A glutamate, the first of an adjacent pair on a strand, marks this site on a molluscan phosphodiesterase. The site takes in that strand and a nearby helix, and the binder is an antibody Fv. Every structure and outcome here is a computed prediction, untested at the bench.

Target: MGNGSSFEQAKTVFLEINGKEEKIIFSRHTSSRDIHELIAQAANVNKHAIITLRDRNGAHVSVSPTMPQNTSANPYKVHAKDPPAPTGKI

Starting design: VH: EVQLVESGGGLVQPGGSLRLSCAASGFNFRFYSIHWVRQAPGKGLEWVASISGGDGSTSYADSVKGRFTISADTSKNTAYLQMNSLRAEDTAVYYCARDPSLGGFPILLYNRRVYWGQGTLVTVSS VL: DIQMTQSPSSLSASVGDRVTITCRASQSIDDDLAWYQQKPGKAPKLLIYSASRLESGVPSRFSGSRSGTDFTLTISSLQPEDFATYYCQQSKSLWTFGQGTKVEIK

This is the structural model for those sequences.
Amino acid sequence: MGNGSSFEQAKTVFLEINGKEEKIIFSRHTSSRDIHELIAQAANVNKHAIITLRDRNGAHVSVSPTMPQNTSANPYKVHAKDPPAPTGKI
Amino acid sequence: EVQLVESGGGLVQPGGSLRLSCAASGFNFRFYSIHWVRQAPGKGLEWVASISGGDGSTSYADSVKGRFTISADTSKNTAYLQMNSLRAEDTAVYYCARDPSLGGFPILLYNRRVYWGQGTLVTVSS
Amino acid sequence: DIQMTQSPSSLSASVGDRVTITCRASQSIDDDLAWYQQKPGKAPKLLIYSASRLESGVPSRFSGSRSGTDFTLTISSLQPEDFATYYCQQSKSLWTFGQGTKVEIK
């Protein structure tokens, strides 16, 4: 039962998605895929969308559990683009 | 968009059973918990049970513990409330609702909004 | 369990009045507090989430605030459509609701 430490190590990151403030919380054990998928859902785009995070200086921030904490005054700006639609039908 | 649709309500005799369904769409089930909340006629809101889409953990109000079972089928994006040994005081409109899962990260806080279905009526009467 | 003590249980007010409803949590819940409006025969409608954030489509006359474990819903100028029952709800742990406040026409 070694699960209590996940909550003790939670990290807070502030985002701007579609012009709106967002606050996410995750742990060092949260996968990059899960963080990416939550951001995609919050941005109302496909879970396979191309997501770019940028800090206040325009520098790239990776979508990962190791991304630096920030402040609400300096959120990472989220840019999301849907992947191309499938061309076929099953 | 996020939608929750309850079904399965009806009239049942004391001691009987019903299974309620909460069909969900517009979100990834594993990031959220589904809650059941009930409201007896003319009364306030009472939380009943929850299930985490992340790790499947469940919680129950003392008033229903041992009689009700919450479950989920992630392939159908649907949660269920199995209600056994029903009593007259279980008569209520039952709502399902969605909130971020405490059993799974990540969690979105600023748009962390509880979404409600429209409810399904359960009447327990002789 | 976290208890939510909501007051008053009912109030009478006139159109245009400023209305204040309070909830007190039995322990810290940070900003994990929502306010709902409910009319007879309808599901609860979210007004305020995260203690002070206005839900989309909700008129700006509604506002929420927090001081420690005390939470306040304010309607700055009551309108005819605001006569309803209001509930607070905490989501820090197992959900609990305030007992409700019925706002009636005077």
């Amino acid at each position: 039962m070694g699960n209590g430490s996940s909550f003790e190590q939670a990290k807070t990151v502030f985002l701007e998605i579609n012009g709106k403030e967002e606050k996410i919380i995750f742990s060092r054990h949260t996968s990059s895929r899960d963080i990416h998928e939550l951001i995609a859902q919050a941005a109302n785009v496909n879970k396979h969308a191309i997501i770019t995070l940028r800090d206040r200086n325009g520098a790239h921030v990776s979508v990962s559990p190791t991304m630096p904490q920030n402040t609400s005054a300096n959120p990472y700006k989220v840019h999301a683009k849907d992947p191309p639609a499938p061309t076929g039908k099953i | 968009e996020v939608q929750l649709v309850e079904s399965g309500g009806g009239l049942v005799q004391p001691g009987g059973s019903l299974r309620l369904s909460c069909a969900a769409s517009g979100f990834n089930f594993r990031f959220y918990s589904i809650h059941w909340v009930r409201q007896a006629p003319g009364k306030g809101l009472e939380w009943v049970a929850s299930i985490s889409g992340g790790d499947g953990s469940t919680s129950y109000a003392d008033s229903v513990k041992g009689r009700f079972t919450i479950s989920a089928d992630t392939s159908k994006n649907t949660a269920y409330l199995q209600m056994n040994s029903l009593r007259a005081e279980d008569t209520a409109v039952y709502y399902c609702a969605r909130d971020p899962s405490l059993g799974g990260f990540p969690i979105l806080l600023y748009n962390r909004r509880v979404y409600w279905g429209q409810g399904t009526l359960v009447t327990v009467s002789s | 369990d976290i208890q939510m003590t909501q007051s008053p249980s009912s109030l009478s007010a006139s159109v245009g009045d400023r209305v204040t409803i309070t909830c007190r949590a039995s322990q810290s819940i940070d900003d994990d507090l929502a306010w709902y409006q409910q009319k007879p025969g309808k599901a609860p409608k979210l007004l305020i989430y995260s203690a002070s954030r206005l839900e989309s489509g909700v008129p700006s006359r509604f506002s929420g605030s927090r001081s420690g474990t005390d939470f306040t819903l304010t309607i700055s100028s009551l309108q005819p459509e605001d006569f309803a029952t209001y509930y607070c709800q905490q989501s820090k742990s197992l959900w609990t609701f305030g007992q409700g406040t019925k706002v009636e026409i005077k």

Numbering runs sequentially along each chain. Binder residues are marked heavy or light, and unmarked residues are the target's. At the start, heavy CDR-H3 lies along the strand from Glu21 to Ile25, light Arg53 forms a salt bridge with Glu21, and heavy CDR-H1 meets the helix at Asp34, Glu37, Leu38 and Gln41.

Heavy Asn111Tyr changes a CDR-H3 residue that hydrogen-bonds to Glu22 and rests against it. Honestly, the mutant looks like an improvement in predicted binding, and it becomes the running best. The tyrosine hydrogen-bonds to Glu21 and lies across Glu21, Glu22 and Lys23, probably because a broad ring can cover the carbon stems of these charged side chains. The loop also shifts: heavy Leu108 now pairs with the Ile25 backbone in place of heavy Ile107, and the heavy Pro106 backbone bonds to Thr30.

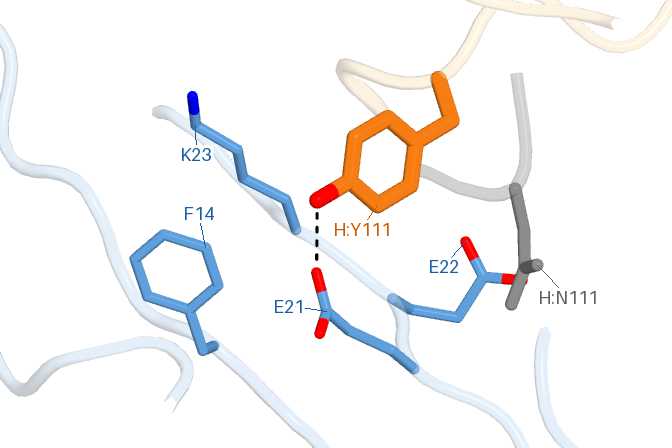
Heavy Asn111Tyr near Glu21, Glu22 and Lys23, with the old binder laid onto the new pose, the old side chain gray, the new one orange and target residues blue. Here and below, any dashes link polar atoms that lie close in one sampled model; the description keeps to bonds found in a majority of the models.

Heavy Tyr32Trp, Ile107Val and Tyr110Leu come together. Heavy Tyr32 leans on Gln41, heavy Ile107 nestles among Phe26, Thr30, Asp34, Ile35 and Leu38, and heavy Tyr110 pairs with the Lys23 backbone and touches Ile25. Their effect on predicted binding, judged against the running best, is a reduction. The tryptophan stays on Gln41, but the valine pairs with the Ile25 backbone and the leucine covers Glu21 to Lys23. The loop seems to slip back to its starting alignment, though no single change can be blamed.

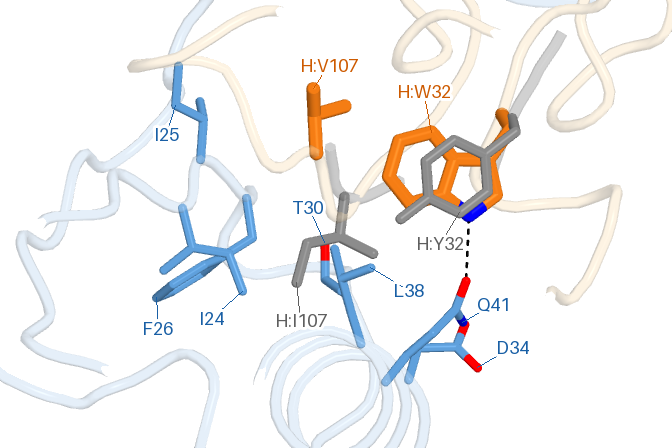
Heavy Ile107Val and Tyr32Trp, with Ile25, Phe26, Leu38 and Gln41.

Heavy Tyr111Leu replaces the ring that spans Glu21 to Lys23 and bonds to Glu21. After this change, the binder is predicted to hold the target more loosely than the running best does. Leucine touches the same stretch without the hydrogen bond, and heavy Ile107 loses Phe26. Hydrophobic bulk alone apparently cannot stand in for tyrosine.

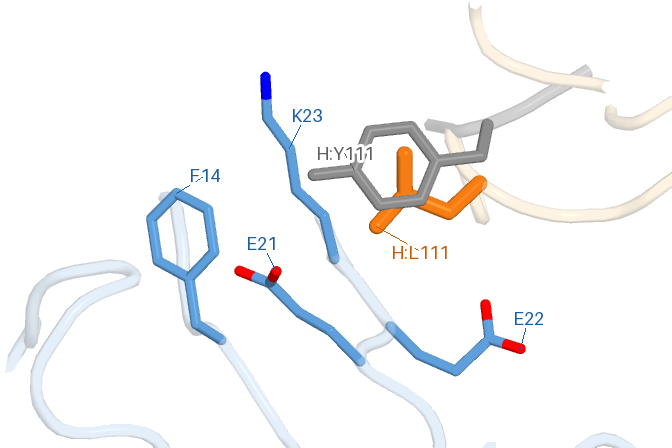
Heavy Tyr111Leu beside Glu21, Glu22 and Lys23.

Heavy Tyr32Thr, Leu108Val and Tyr111Asp alter, respectively, the contact with Gln41, the residue paired with Ile25, and the ring over Glu21 to Lys23. The mutant looks like a long step backward in predicted binding. No reliable pose emerges. An aspartate beside the glutamates may be repelled, but the other changes could matter as much.

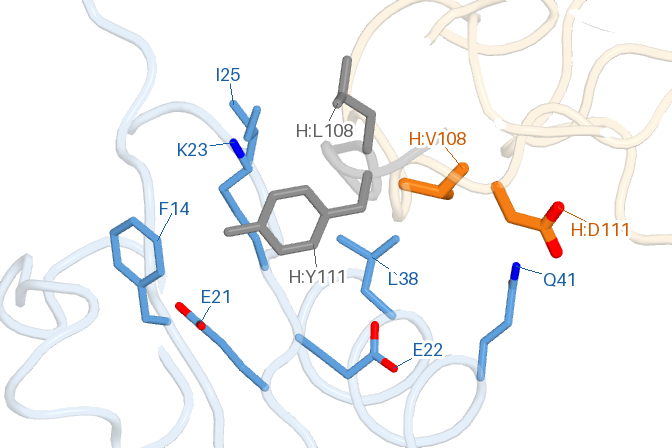
Heavy Leu108Val and Tyr111Asp, with Glu21, Glu22, Lys23 and Ile25.

Heavy Leu109Ile is combined with light Arg53Glu and Ser56Glu. Heavy Leu109 rests on Leu38, light Arg53 has its salt bridge to Glu21, and light Ser56 only grazes Lys20. The computed effect on binding, against the running best, is a large reduction. The binder cannot be placed with confidence. Turning Glu21's positive partner negative is a plausible cause, although it is not tested alone.

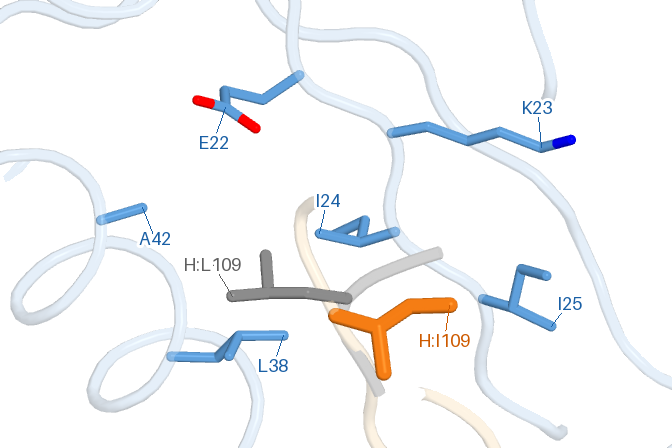
Heavy Leu109Ile near Glu22, Ile24 and Leu38.

Heavy Tyr32Trp on its own enlarges the ring that leans on Gln41. After this change, the binder is expected to hold on more tightly, and the mutant becomes the running best. The tryptophan hydrogen-bonds to Gln41, presumably through its ring NH, while heavy Ile107 reaches Ile24 and heavy Leu109 reaches Glu22. These gains seem to outweigh losing the backbone bonds from heavy Gly26 and Asn28 to Gln41 and the salt bridge from heavy Arg30 to Glu37.

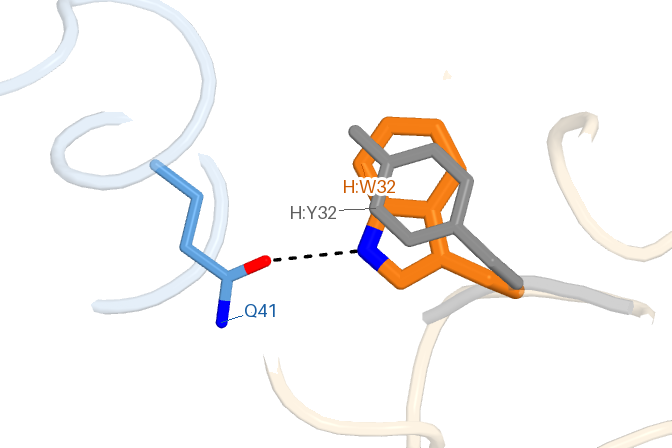
Heavy Tyr32Trp beside Gln41.

Heavy Phe31Trp, Tyr111Arg and Arg113His touch both halves of the site. Heavy Phe31 lies on the helix from Asp34 to Gln41, heavy Tyr111 covers Glu21 to Lys23, and heavy Arg113 forms a salt bridge with Glu22. Honestly, the prediction makes this mutant look like a major step backward. The pose shifts, and none of the new side chains keeps a stable contact. Several anchors are disturbed at once, so their shares cannot be separated.

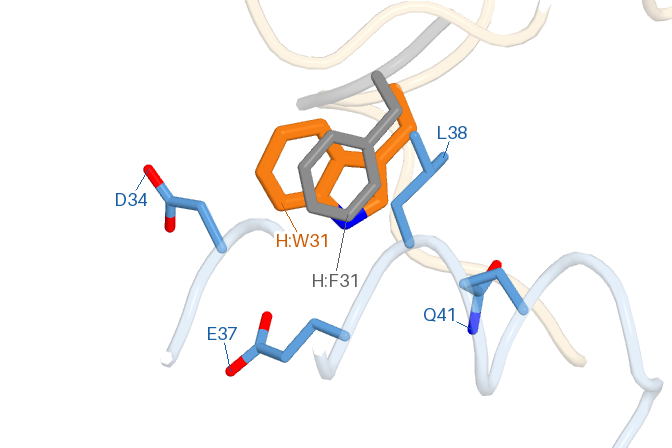
Heavy Phe31Trp with Asp34, Glu37, Leu38 and Gln41.

Heavy Ile107Phe changes the side chain tucked among Ile24, Phe26, Ile35 and Leu38. Its predicted effect on binding, judged against the running best, is a steep reduction. No trustworthy pose results. The hydrophobic hollow between strand and helix is probably too tight for a rigid aromatic ring.

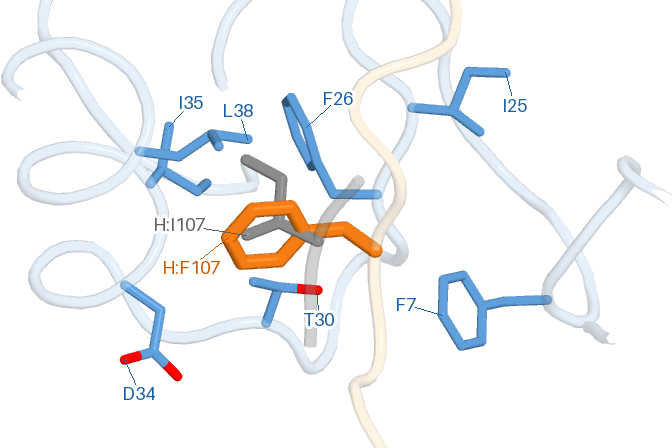
Heavy Ile107Phe among Phe26, Ile35 and Leu38.

Heavy Ile107Val takes a carbon off that same side chain. After the change, the modelled binder holds on about as tightly as the running best, which stays as it is. Valine keeps Phe26 and Leu38 and trades Ile24 and Ile35 for Thr30 and Asp34. The hollow seems to accept either branched aliphatic residue.

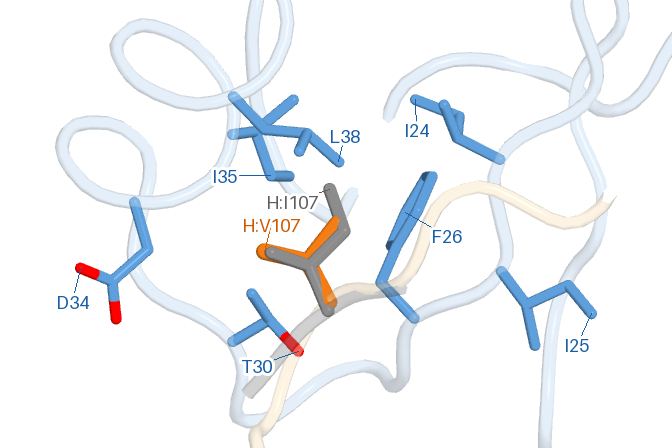
Heavy Ile107Val among Phe26, Thr30, Asp34 and Leu38.

Heavy Tyr110Leu replaces a residue that rests on Lys23 and pairs with its backbone. The mutant looks like a step backward in computed binding. Leucine keeps both interactions and adds Ile25, while elsewhere heavy Phe31 loses Asp34 and heavy Arg30 regains Glu37. The contacts do not explain the decline.

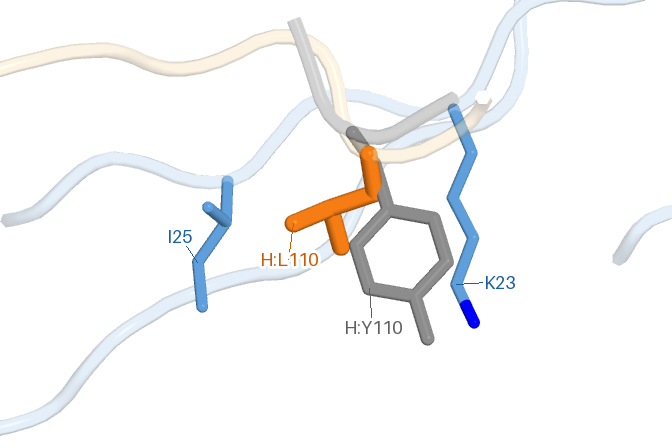
Heavy Tyr110Leu beside Lys23 and Ile25.

Heavy Ser33Ala comes with heavy Ile107Val and Tyr110Leu. The serine has no lasting contact with the target, the isoleucine fills the hollow by Phe26 and Leu38, and the tyrosine sits on Lys23. The predicted effect on binding is an improvement, and all three changes pass into the running best. The valine and leucine sit as they do singly, and light Tyr49 hydrogen-bonds to Glu21 as heavy Tyr111 gives up that bond. This mutant differs from the earlier, unfavorable heavy Tyr32Trp, Ile107Val and Tyr110Leu mutant only by heavy Ser33Ala, so the alanine makes the difference in this background. It makes no steady contact itself and may help by settling the neighboring loops.

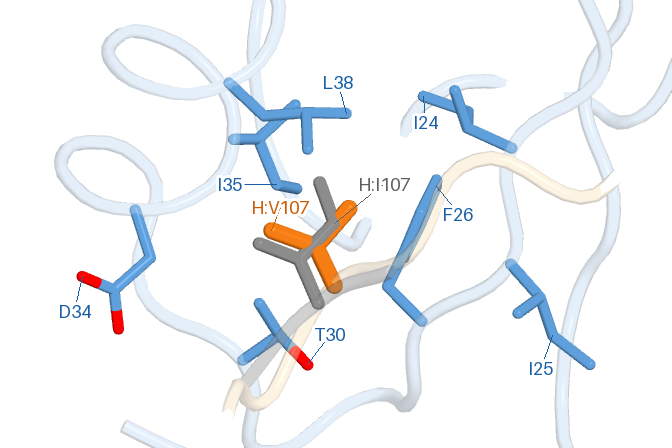
Heavy Ile107Val with Phe26, Thr30, Asp34 and Leu38.

Heavy Tyr111Asn returns the starting residue to a position where the ring now simply lies across Glu21 to Lys23. After this change, the binder is predicted to hold on far more loosely than the running best does. Asparagine bonds to the Glu21 backbone but loses the packing, and light Tyr49 lets go of Glu21. The tyrosine's value therefore seems to lie largely in its broad ring.

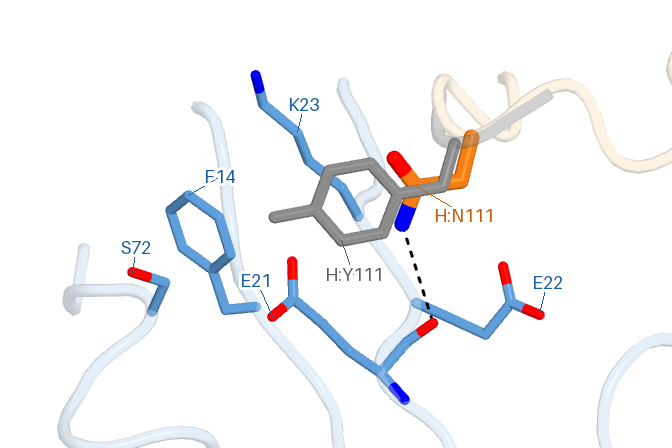
Heavy Tyr111Asn near Glu21, Glu22 and Lys23.

Heavy Tyr111Pro swaps the same ring over Glu21 to Lys23 for a compact, backbone-bound one. Honestly, the mutant looks like a big step backward for predicted binding. Proline touches only Glu22, heavy Leu110 loses Ile25, and heavy Pro106 and Val107 stop packing against Thr30. It probably both covers too little and distorts the loop.

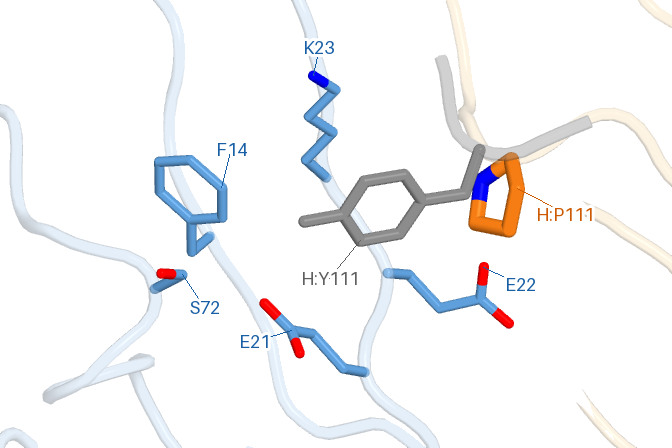
Heavy Tyr111Pro near Glu21, Glu22 and Lys23.

Heavy Phe31Pro changes the ring resting on Glu37, Leu38 and Gln41. The effect on modelled binding, judged against the running best, is a large reduction. The binder takes a different pose, with the proline making no stable contact. Loss of the ring, a constrained CDR-H1 backbone, or both may be responsible.

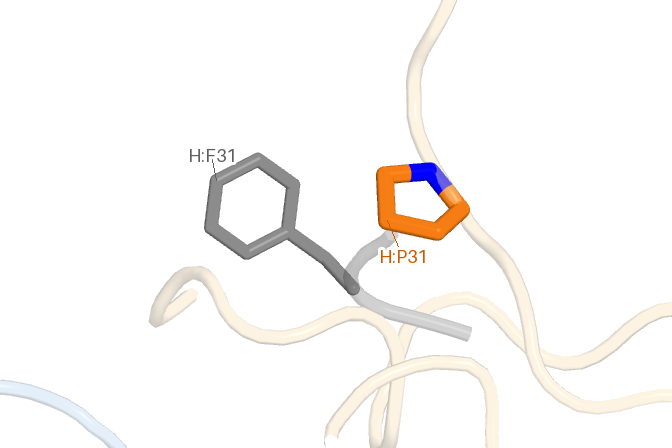
Heavy Phe31Pro, with the old binder laid onto the new pose and no target residue close enough to draw.

Heavy Asn28Gly and Phe105Tyr are joined by light Arg53Lys. Heavy Asn28 hydrogen-bonds to Gln41, heavy Phe105 has no consistent contact, and light Arg53 lies against Glu21 in a salt bridge. After these changes, the binder is expected to hold on about as tightly as the running best, and they are not kept. The glycine just brushes Gln41, the tyrosine meets Asp34, and the lysine preserves the salt bridge. Small gains and losses may cancel.

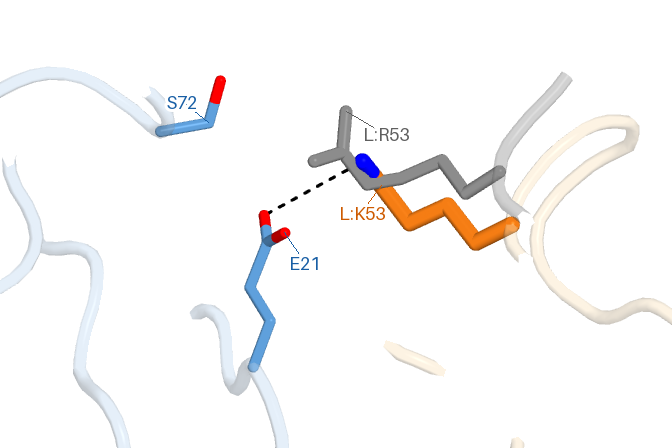
Light Arg53Lys with Glu21 and Ser72.

The best design overall carries heavy Tyr32Trp, Ser33Ala, Ile107Val, Tyr110Leu and Asn111Tyr. Its predicted binding is far better than the starting design's, and its interface is modelled with confidence.

Final design: VH: EVQLVESGGGLVQPGGSLRLSCAASGFNFRFWAIHWVRQAPGKGLEWVASISGGDGSTSYADSVKGRFTISADTSKNTAYLQMNSLRAEDTAVYYCARDPSLGGFPVLLLYRRVYWGQGTLVTVSS VL: DIQMTQSPSSLSASVGDRVTITCRASQSIDDDLAWYQQKPGKAPKLLIYSASRLESGVPSRFSGSRSGTDFTLTISSLQPEDFATYYCQQSKSLWTFGQGTKVEIK

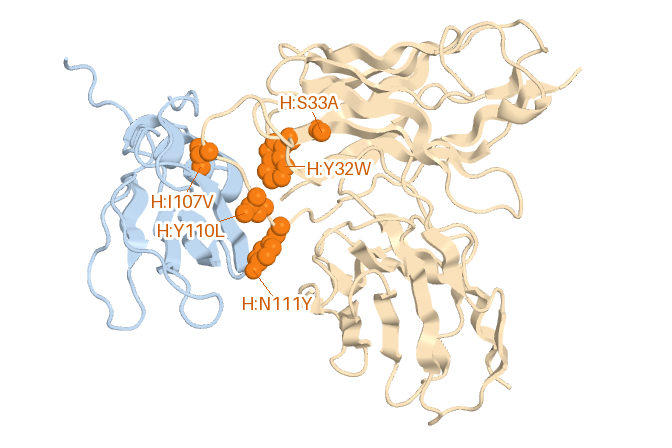
The whole final complex, with the target pale blue, the binder pale orange and side chains that differ from the start as orange spheres.

Along the target's strand, the predictions favor a CDR-H3 that pairs its backbone with Ile25 and Lys23 through heavy positions 108 and 110, and lays heavy Tyr111 across Glu21 to Lys23. Leucine, asparagine and proline all fall short of that tyrosine. The glutamates appear to want positive partners: arginine, or perhaps lysine, at light 53 for Glu21, and heavy Arg113 for Glu22. Acidic residues nearby look risky, though they are tried only in combinations.

Between strand and helix, the predictions favor isoleucine or valine at heavy 107 against Phe26 and Leu38, and disfavor phenylalanine. On the helix they favor heavy Phe31 over Glu37 and Leu38 and heavy Trp32 against Gln41, with proline best avoided at heavy 31. Leucine at heavy 110 is favored only in the company of heavy Ala33 and Val107, so a residue off the interface can decide how a set of changes fares.